# Editing a nanobody against TolA

The target is protein TolA from Spongiibacteraceae.

Target sequence: MVKPKPEVKPKPAPKPKPKPKGPTAEELRQKKAAEKAAEEAKQRALQEQIRKQQQEELAAALASEDAALEEAELVSSYEQLIAQLVTNNWSRPPSARNGMSVTVAIRTLPTGEIISASVVKGSGNEAFDQSALRAVKGLGEIAELGELAQQNRAAYERKFRHFQFKFEPTDLRR

Starting nanobody, with both chains numbered sequentially rather than by an antibody scheme: EVQLVESGGGVVQPGGSLRLSCVASRINYELPLMAWYRQTPGNQRDWLATITLRGVTLYADSVKGRFTVSRDNAKNTVYLQMNSLRPEDTALYYCRDLINNYWGQGTLVTVSS

The predicted pose of the binder on its target:
């Protein structure tokens, strides 16, 4: 026998509070417009930042290329000078001919002093190679590298503290 | 900051001679490893001669025997003596500090009959 459940008297529905009105159609359009404007401002700021970075990268690349060209001209001028100094100090062996070349590794100090020299690629002629090595070592110093070290130490350190020099005399009588 | 100034350019007949000079504008700047170049319109600058502080000289084959580079360190001046001038020597001539990469404005040499 099921006991009758007591009926629970429904509580009076609470009086509805006035709900805050949801945003009007104009307020929604204004919010969307503000969000769109903020996003567009972000995109413009990002585009401006990218454009400025690209301009800075281009300017840096052009400056770096100019510096590399200037250093290559400096190196070429010193290579020509060193070739003349070595040639002037060279005792030509009887077997020397135009077209012979030897590459010598040279180490220096910022004073221009030569502290070591060795053959790294020979000509195939031992007398020629040894004569060139003696001419290089016999200089004792390259005073013009000492001058470079005093006036542009960074270029000296990058290019002439330890370098390879190709000796290829072209003024030989046949 | 350092301004090199060439002078001595002018008009000369073929076979003539000119002596160019190069000085620096700044006190306490001594000319170091120096070179002479020339340029014709529409072409790159051509290297002609180099001189070290101690007077060691190098020459391009095109001017060897006709041009002589020299210096007077007491006057802080480098010279280019140009002899046996030819029409093809007509150009704007520059001196250059090869260590610091300073250039002059150039001096014009015209060789014409």
């Amino acid at each position: 026998m099921v006991k009758p459940k007591p009926e629970v008297k429904p509580k009076p529905a609470p009086k509805p509070k006035p709900k805050p009105k949801g945003p009007t159609a104009e307020e929604l359009r204004q919010k969307k417009a503000a969000e769109k404007a903020a996003e567009e401002a972000k995109q413009r700021a990002l585009q401006e930042q990218i454009r400025k970075q690209q301009q800075e990268e281009l300017a840096a690349a052009l400056a770096s290329e100019d510096a590399a060209l200037e250093e290559a001209e400096l190196v070429s001028s010193y290579e020509q000078l060193i070739a003349q100094l070595v040639t002037n100090n060279w005792s030509r062996p009887p077997s020397a001919r135009n077209g012979m070349s030897v590459t010598v590794a040279i180490r220096t100090l910022p004073t221009g002093e030569i502290i070591s020299a060795s053959v790294v690629k020979g000509s195939g002629n031992e007398a020629f190679d040894q004569s060139a090595l003696r001419a290089v070592k016999g200089l004792g110093e390259i005073a013009e590298l000492g001058e470079l070290a005093q006036q542009n130490r960074a270029a000296y350190e990058r290019k002439f503290r330890h370098f390879q020099f190709k000796f290829e005399p072209t003024d030989l009588r046949r | 900051e350092v301004q090199l100034v060439e002078s001595g350019g002018g008009v000369v007949q073929p076979g003539g001679s000119l002596r160019l000079s190069c000085v620096a504008s700044r006190i306490n700047y001594e000319l170091p490893l120096m070179a002479w170049y020339r340029q014709t319109p529409g072409n790159q600058r051509d290297w002609l001669a180099t001189i070290t502080l101690r007077g060691v000289t190098l020459y391009a084959d095109s001017v060897k025997g006709r041009f002589t580079v020299s210096r007077d360190n007491a006057k802080n001046t480098v010279y280019l003596q140009m002899n046996s001038l030819r029409p093809e020597d007509t150009a704007l001539y520059y001196c250059r500090d090869l260590i610091n990469n300073y250039w002059g404005q150039g001096t014009l040499v015209t060789v014409s009959s």

None of these binders has been made or assayed, and all structures and binding effects are predictions.

## 1. L98W

The edit puts tryptophan in place of binder Leu98, a CDR3 residue that only grazes target Leu74 and Ser77. Under L98W, predicted affinity for the target goes down, and the starting nanobody remains the working design. The variant cannot be placed on the target with confidence, so no contacts explain the loss. The large indole ring may fit poorly against the target helix.

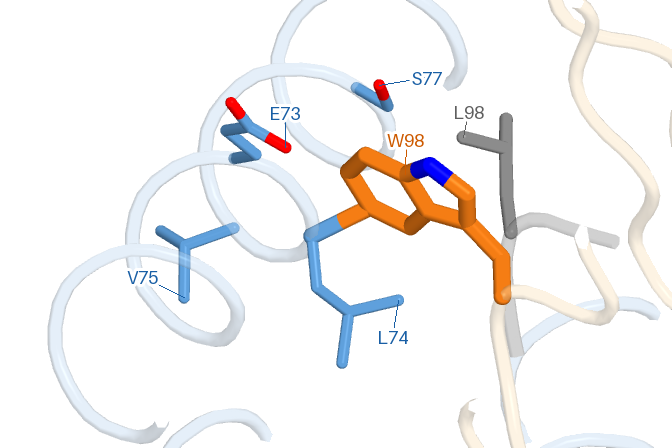
L98W is shown with the old side chain in gray, the new one in orange, and target Glu73, Leu74, Val75 and Ser77 in blue. Dashes in these pictures mark polar contacts in a single prediction; some don't hold up in repeat predictions, and the text doesn't count them.

## 2. N100S

Binder Asn100, in CDR3, hydrogen-bonds to target Gln151 and is shortened to serine. Predicted binding after N100S is worse than that of the working design, so asparagine stays. The modelled complex is too uncertain to interpret, although serine may be too short to reach the same partner.

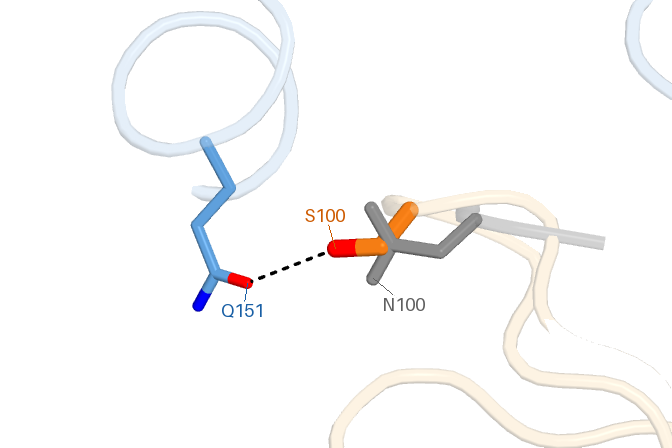
The binder edit N100S is shown beside target Gln151.

## 3. N28D/E30D

Binder Asn28 and Glu30, two CDR1 residues with no consistent target contact, both become aspartate. Compared with the working design, N28D/E30D produces tighter predicted binding, and both edits are carried forward. Neither aspartate settles against the target, so the contacts do not explain the gain. An effect on loop shape or charge is possible, but it cannot be assigned to either edit alone.

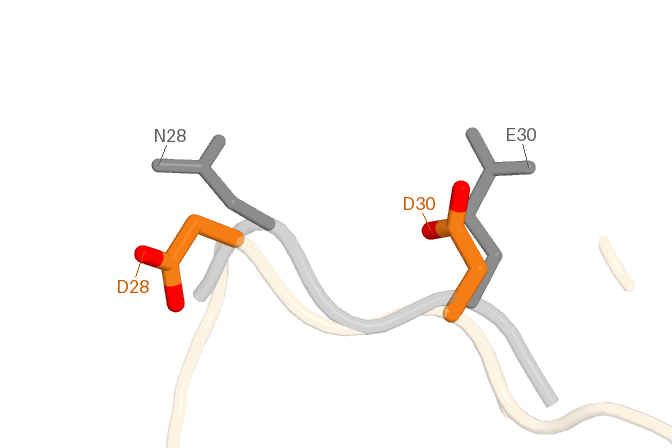
N28D/E30D is shown, with no target residue close enough to draw.

## 4. T52H

Histidine replaces binder Thr52, a CDR2 residue resting against target Leu81 and Glu144. The variant is predicted to preserve affinity, and the working design keeps threonine. His52 hydrogen-bonds to target Ser77, including its backbone, and lies against target Tyr78 and Leu81. Binder Leu58 shifts from target Leu81 to Ser77, while binder Pro32 meets target Gln151. The new interactions appear to balance those given up.

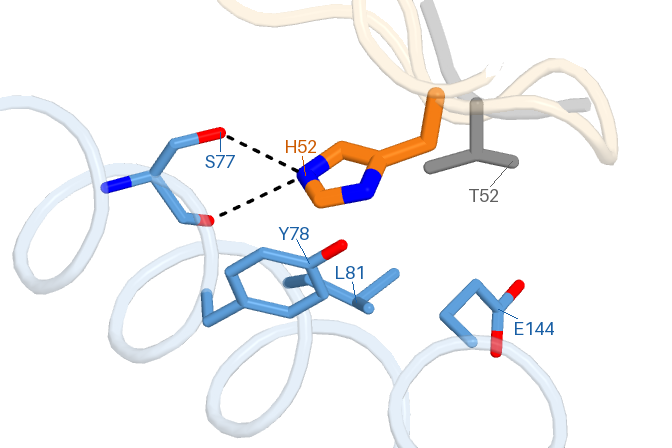
T52H is shown among target Ser77, Tyr78, Leu81 and Glu144.

## 5. P32I

Binder Pro32, in CDR1, makes only glancing contact with target Gln151 and is changed to isoleucine. Under P32I, predicted affinity rises sharply, and the variant becomes the working design. Ile32 packs against target Glu147 and Gln151. That glutamine also gains a contact with binder Tyr29 and a hydrogen bond to the backbone of binder Asp30. The branched side chain probably covers the aliphatic stems of the two polar target residues, and removing proline may let the loop settle closer.

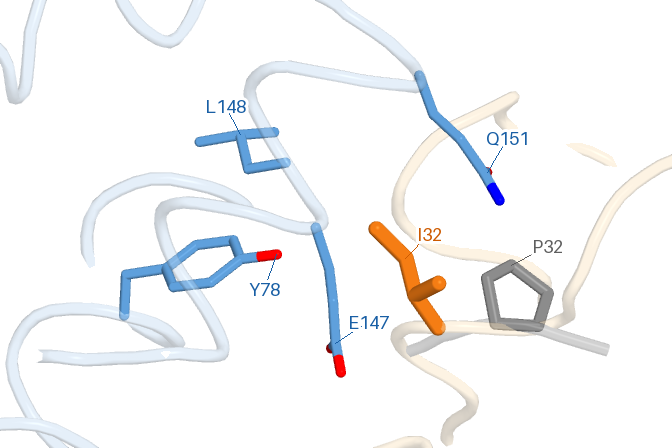
P32I is shown with target Tyr78, Glu147, Leu148 and Gln151.

## 6. L53K

Lysine replaces binder Leu53, which lies in CDR2 against target Glu147. Modelled binding after L53K is better than that of the working design, which now takes on this edit alongside N28D/E30D/P32I.

Lys53 only brushes target Glu147. Binder Thr52 gains a hydrogen bond to target Glu144, and binder Val56 and Leu58 reach target Leu85 and Gln84, respectively. Binder Tyr29 and Asp30 release target Gln151, and binder Arg54 leaves target Ala143. The lysine forms no salt bridge, so the gain may reflect general attraction to this acidic patch and better seating of CDR2.

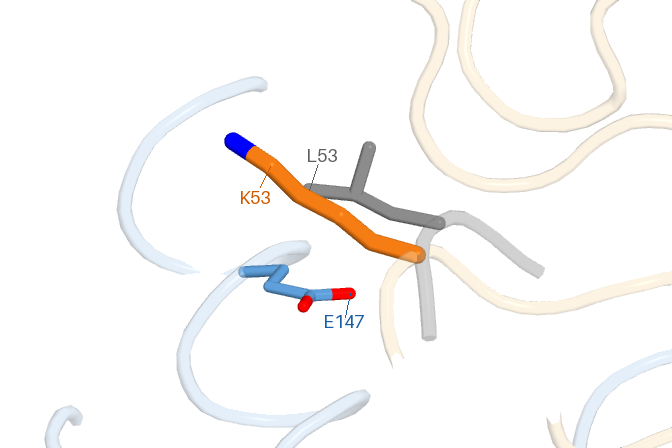
L53K is shown next to target Glu147.

## 7. Y29F

This edit removes the hydroxyl from binder Tyr29, a CDR1 residue that now has no stable target contact. Y29F produces predicted binding equivalent to that of the working design and is not retained. Phe29 and the backbone of binder Asp30 engage target Gln151, while binder Ile99 moves from that residue to target Leu148. Binder Lys53 also settles against target Glu147. The rearrangement seems to exchange contacts without a net benefit.

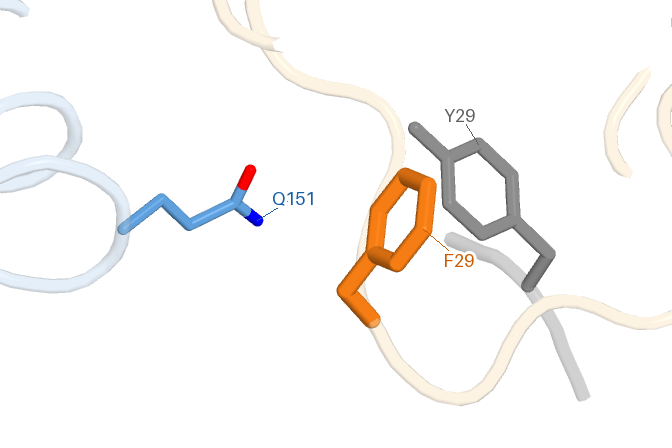
Y29F is shown near target Gln151, with the old binder laid onto the new pose.

## 8. T57A

Binder Thr57, in CDR2, hydrogen-bonds through its backbone to target Gln84 and is trimmed to alanine. The variant is computed to be affinity-preserving, and the working design is unchanged. Ala57 makes the same bond, which probably explains why the threonine side chain is dispensable.

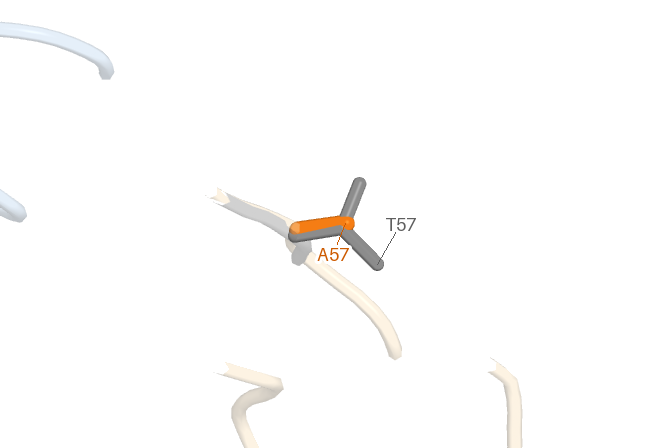
T57A is shown, with no target residue near enough to include.

## 9. L98F

Binder Leu98, in light contact with target Leu74 and Ser77, now becomes phenylalanine. Under L98F, predicted affinity falls steeply, so leucine stays. Phe98 presses against target Glu73, Leu74 and Ser77, but the fuller contact does not account for the result. Together with L98W, it suggests that an aromatic ring is poorly accommodated here, perhaps because it crowds the helix or shields the target glutamate from water.

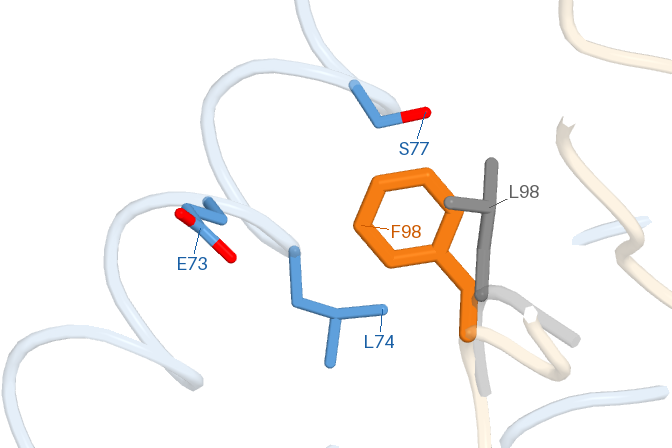
L98F is shown against target Glu73, Leu74 and Ser77.

## 10. Y29F/T57A

This variant combines edits at binder Tyr29, which has no lasting target contact, and binder Thr57, whose backbone bonds to target Gln84. Expected binding after Y29F/T57A is on par with that of the working design, and neither edit is adopted. The backbone bond persists, and binder Phe29 and Asp30 replace binder Ile99 at target Gln151. Binder Trp47 and Lys53 pick up target Gln80 and Glu147, respectively, while binder Val56 loses target Leu85. The two individually neutral edits show no sign of cooperating.

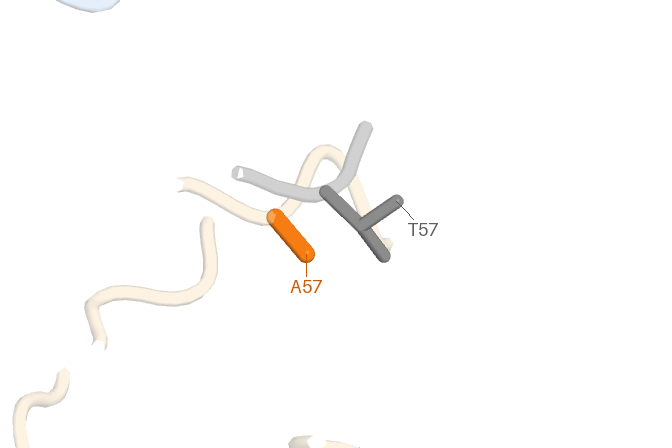
The T57A edit of this pair is shown, with no target residue within drawing range.

## 11. L58E

Glutamate replaces binder Leu58, a CDR2 residue nestled against target Gln80, Leu81 and Gln84. Relative to the working design, L58E produces much looser predicted binding and is dropped. Glu58 keeps only the contact with target Gln80. Binder Thr52 also loses its hydrogen bond to target Glu144, and binder Val56 parts from target Leu85. A carboxylate probably cannot replace the nonpolar packing of leucine, and the disturbance appears to spread along CDR2.

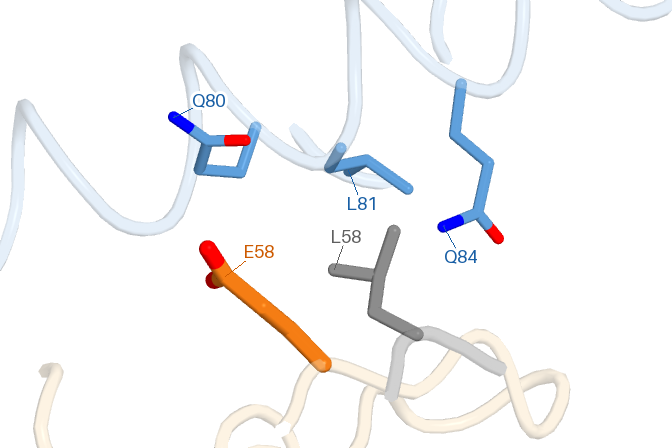
L58E is shown with target Gln80, Leu81 and Gln84.

## 12. D28T

Binder Asp28, which has no regular partner on the target, is changed to threonine. D28T is classed as affinity-preserving in the prediction, and aspartate is kept. Thr28 likewise finds no partner. Binder Tyr29 and Asp30 take over target Gln151 from binder Ile99, and binder Trp47 meets target Gln80. A negative charge at binder position 28 therefore seems unnecessary in this design.

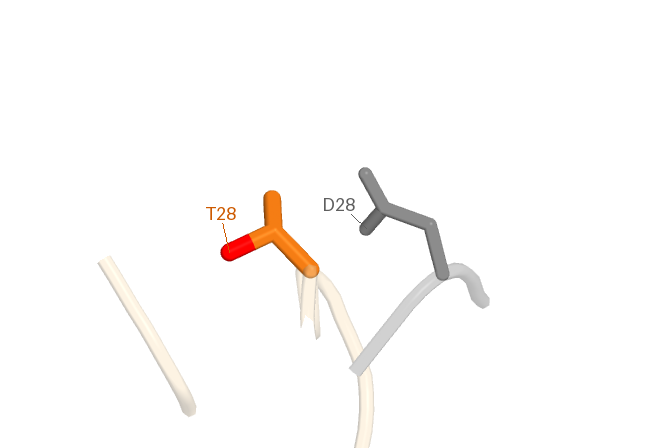
D28T is shown with the old binder laid onto the new pose and no target residue close enough to draw.

## 13. K53N

Neutral asparagine replaces binder Lys53, which skims target Glu147. Under K53N, computed affinity goes down, and lysine remains. Asn53 hydrogen-bonds to target Glu147, and binder Arg54 switches its salt bridge from target Glu144 to Glu147. Binder Thr52 loses its bond to target Glu144, and binder Val56 leaves target Leu85. New contacts from binder Asp30 to target Gln151 and from binder Ile99 to target Leu148 apparently do not compensate. Since lysine outperforms both leucine and asparagine, positive charge may matter more here than direct contact.

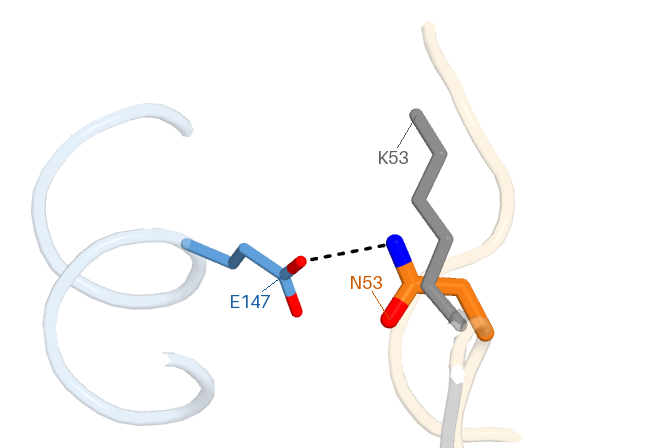
K53N is shown beside target Glu147.

## 14. L58S

Binder Leu58, seated on target Gln80, Leu81 and Gln84, is reduced to serine. Predicted binding after L58S is far worse than that of the working design, and the edit is discarded. Ser58 scarcely reaches the two glutamines and loses target Leu81. The links from binder Thr52 and Val56 weaken as they do under L58E, and binder Ile99 slips from target Gln151 to Leu148. Because a neutral and a charged replacement both cost so much, lost hydrophobic packing is the likely common cause.

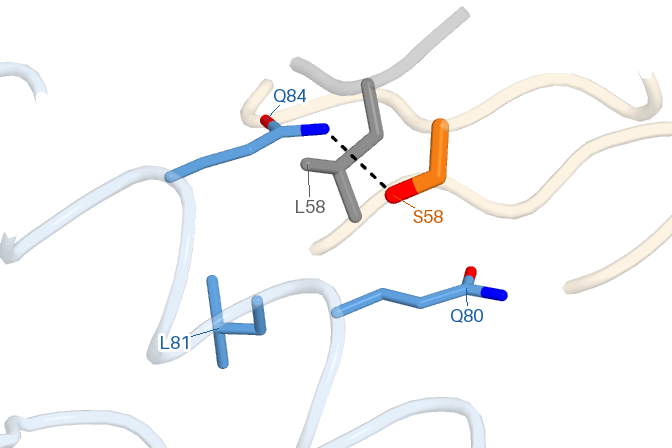
L58S is shown facing target Gln80, Leu81 and Gln84.

## 15. I99S

Serine replaces binder Ile99, a CDR3 residue that leans on target Gln151. Compared with the working design, I99S produces looser modelled binding, so isoleucine is retained. Ser99 hydrogen-bonds to target Tyr78, binder Tyr29 and Asp30 engage target Gln151, and binder Leu33 reaches target Ser77. These additions seem to be worth less than the nonpolar bulk removed, perhaps because a hydroxyl must give up bonds to water to form one at the interface.

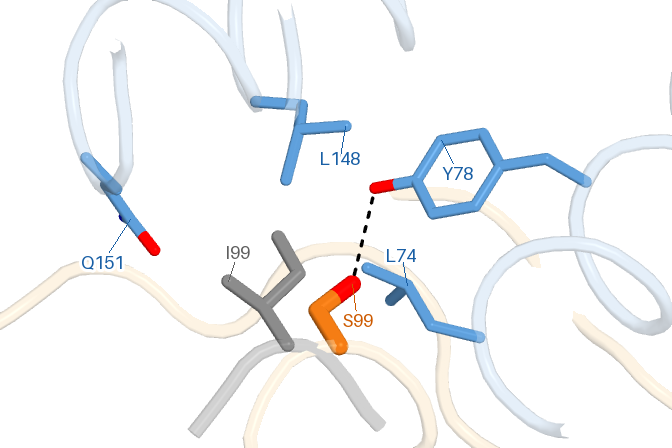
I99S is shown among target Leu74, Tyr78, Leu148 and Gln151.

## 16. R54K

Binder Arg54, in CDR2, forms a salt bridge with target Glu144 and is exchanged for lysine. The variant is predicted to be strongly affinity-lowering and is not kept. Lys54 makes only marginal contact with target Ala143, Glu144 and Glu147. Both the salt bridge and the hydrogen bond from binder Thr52 to target Glu144 disappear, although binder Ile99 gains target Leu148. Charge alone appears insufficient, and the site probably depends on the reach and hydrogen-bonding geometry of the guanidinium group.

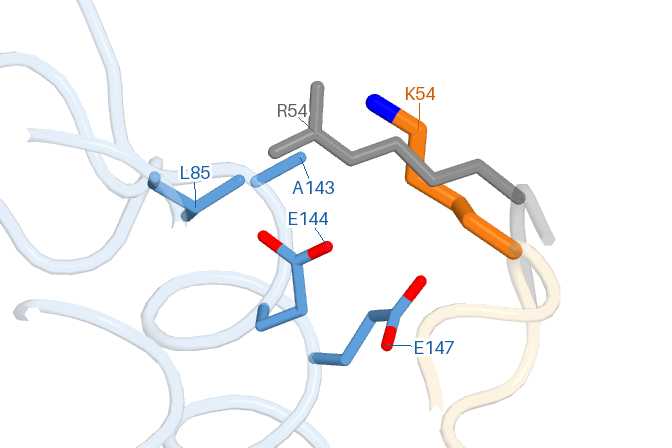
R54K is shown with target Leu85, Ala143, Glu144 and Glu147.

## 17. R54K/V56W

Lysine again replaces binder Arg54, the salt-bridge partner of target Glu144, while tryptophan replaces binder Val56, which rests on target Leu81 and Leu85. Under R54K/V56W, expected affinity goes down, and the working design stands.

Lys54 makes no salt bridge, and Trp56 spreads over target Gln84, Leu85 and Asn88. Binder Thr52 loses its bond to target Glu144, and binder Leu58 loses target Gln84. Binder Asp30, Lys53 and Ile99 gain contacts with target Gln151, Glu147 and Leu148, respectively. The decline is milder than with R54K alone, so tryptophan may partly compensate, but its effect alongside arginine is unknown.

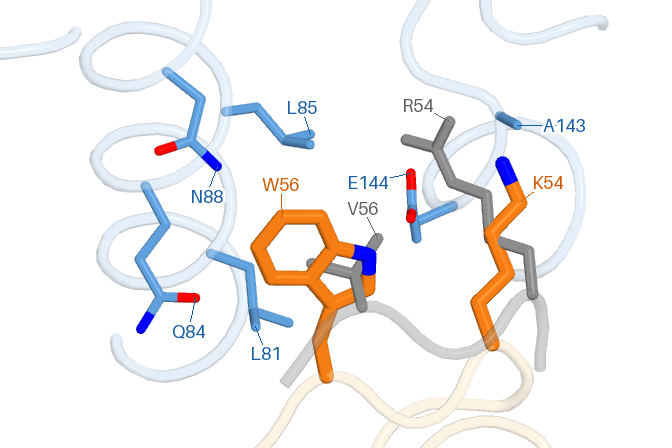
R54K/V56W is shown with target Leu81, Gln84, Leu85, Asn88, Ala143 and Glu144.

## 18. R54Y/T57Y

Tyrosines replace binder Arg54, which pairs with target Glu144, and binder Thr57, whose backbone bonds to target Gln84. Predicted binding after R54Y/T57Y is far worse than that of the working design, and neither edit is kept. The nanobody adopts a different pose, in which Tyr54 lies against target Glu73 and makes a backbone hydrogen bond to it, while Tyr57 has no consistent contact. Loss of the arginine plausibly contributes, but the two edits cannot be separated here.

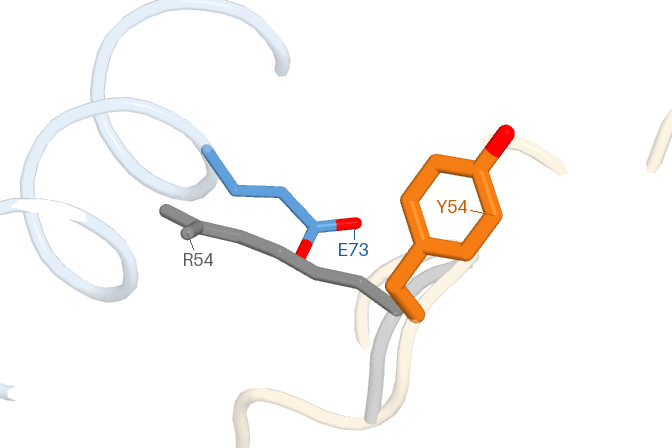
The R54Y edit of this pair is shown near target Glu73, with the old binder laid onto the new pose.

## Final design and target preferences

The best design overall is variant 6, which carries N28D/E30D/P32I/L53K. It is predicted to bind far better than the starting nanobody, and its interface is modelled with confidence.

Final sequence: EVQLVESGGGVVQPGGSLRLSCVASRIDYDLILMAWYRQTPGNQRDWLATITKRGVTLYADSVKGRFTVSRDNAKNTVYLQMNSLRPEDTALYYCRDLINNYWGQGTLVTVSS

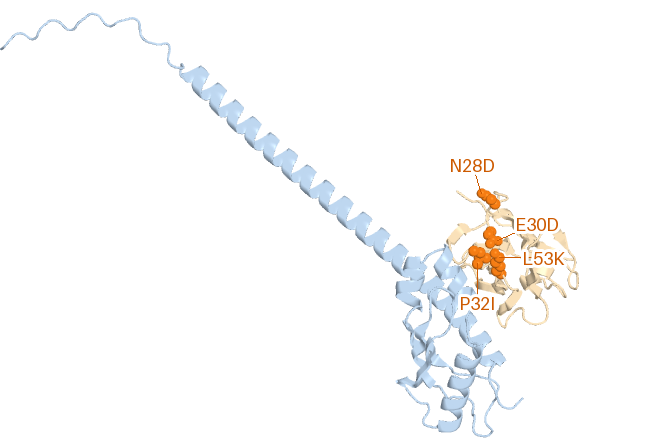
The final complex is shown with the target in pale blue, the binder in pale orange and the side chains that differ from the start as orange spheres.

The predictions favor aliphatic side chains against the target's helices. Binder Leu58 and Val56 cover the patch around target Leu81 and Leu85, and binder Leu33 meets target Tyr78. Binder Ile32, the source of the largest gain, joins binder Ile99 at target Gln151.

At the acidic patch of target Glu144 and Glu147, the predictions favor arginine specifically at binder position 54 and a positive charge at 53, supported by a hydrogen bond from binder Thr52. Binder Arg96 and Asn101 add polar links to target Glu73 and Glu70, respectively, although no variant probes them. Binder positions 28 and 29 tolerate the modest edits tried, as does 57, which contacts the target through its backbone.

The predictions disfavor aromatic rings at binder position 98, polar replacements at 58 or 99, serine at 100 and any tested replacement of Arg54. They favor keeping the nonpolar packing and the bonds to target Glu144 over simply adding contacts.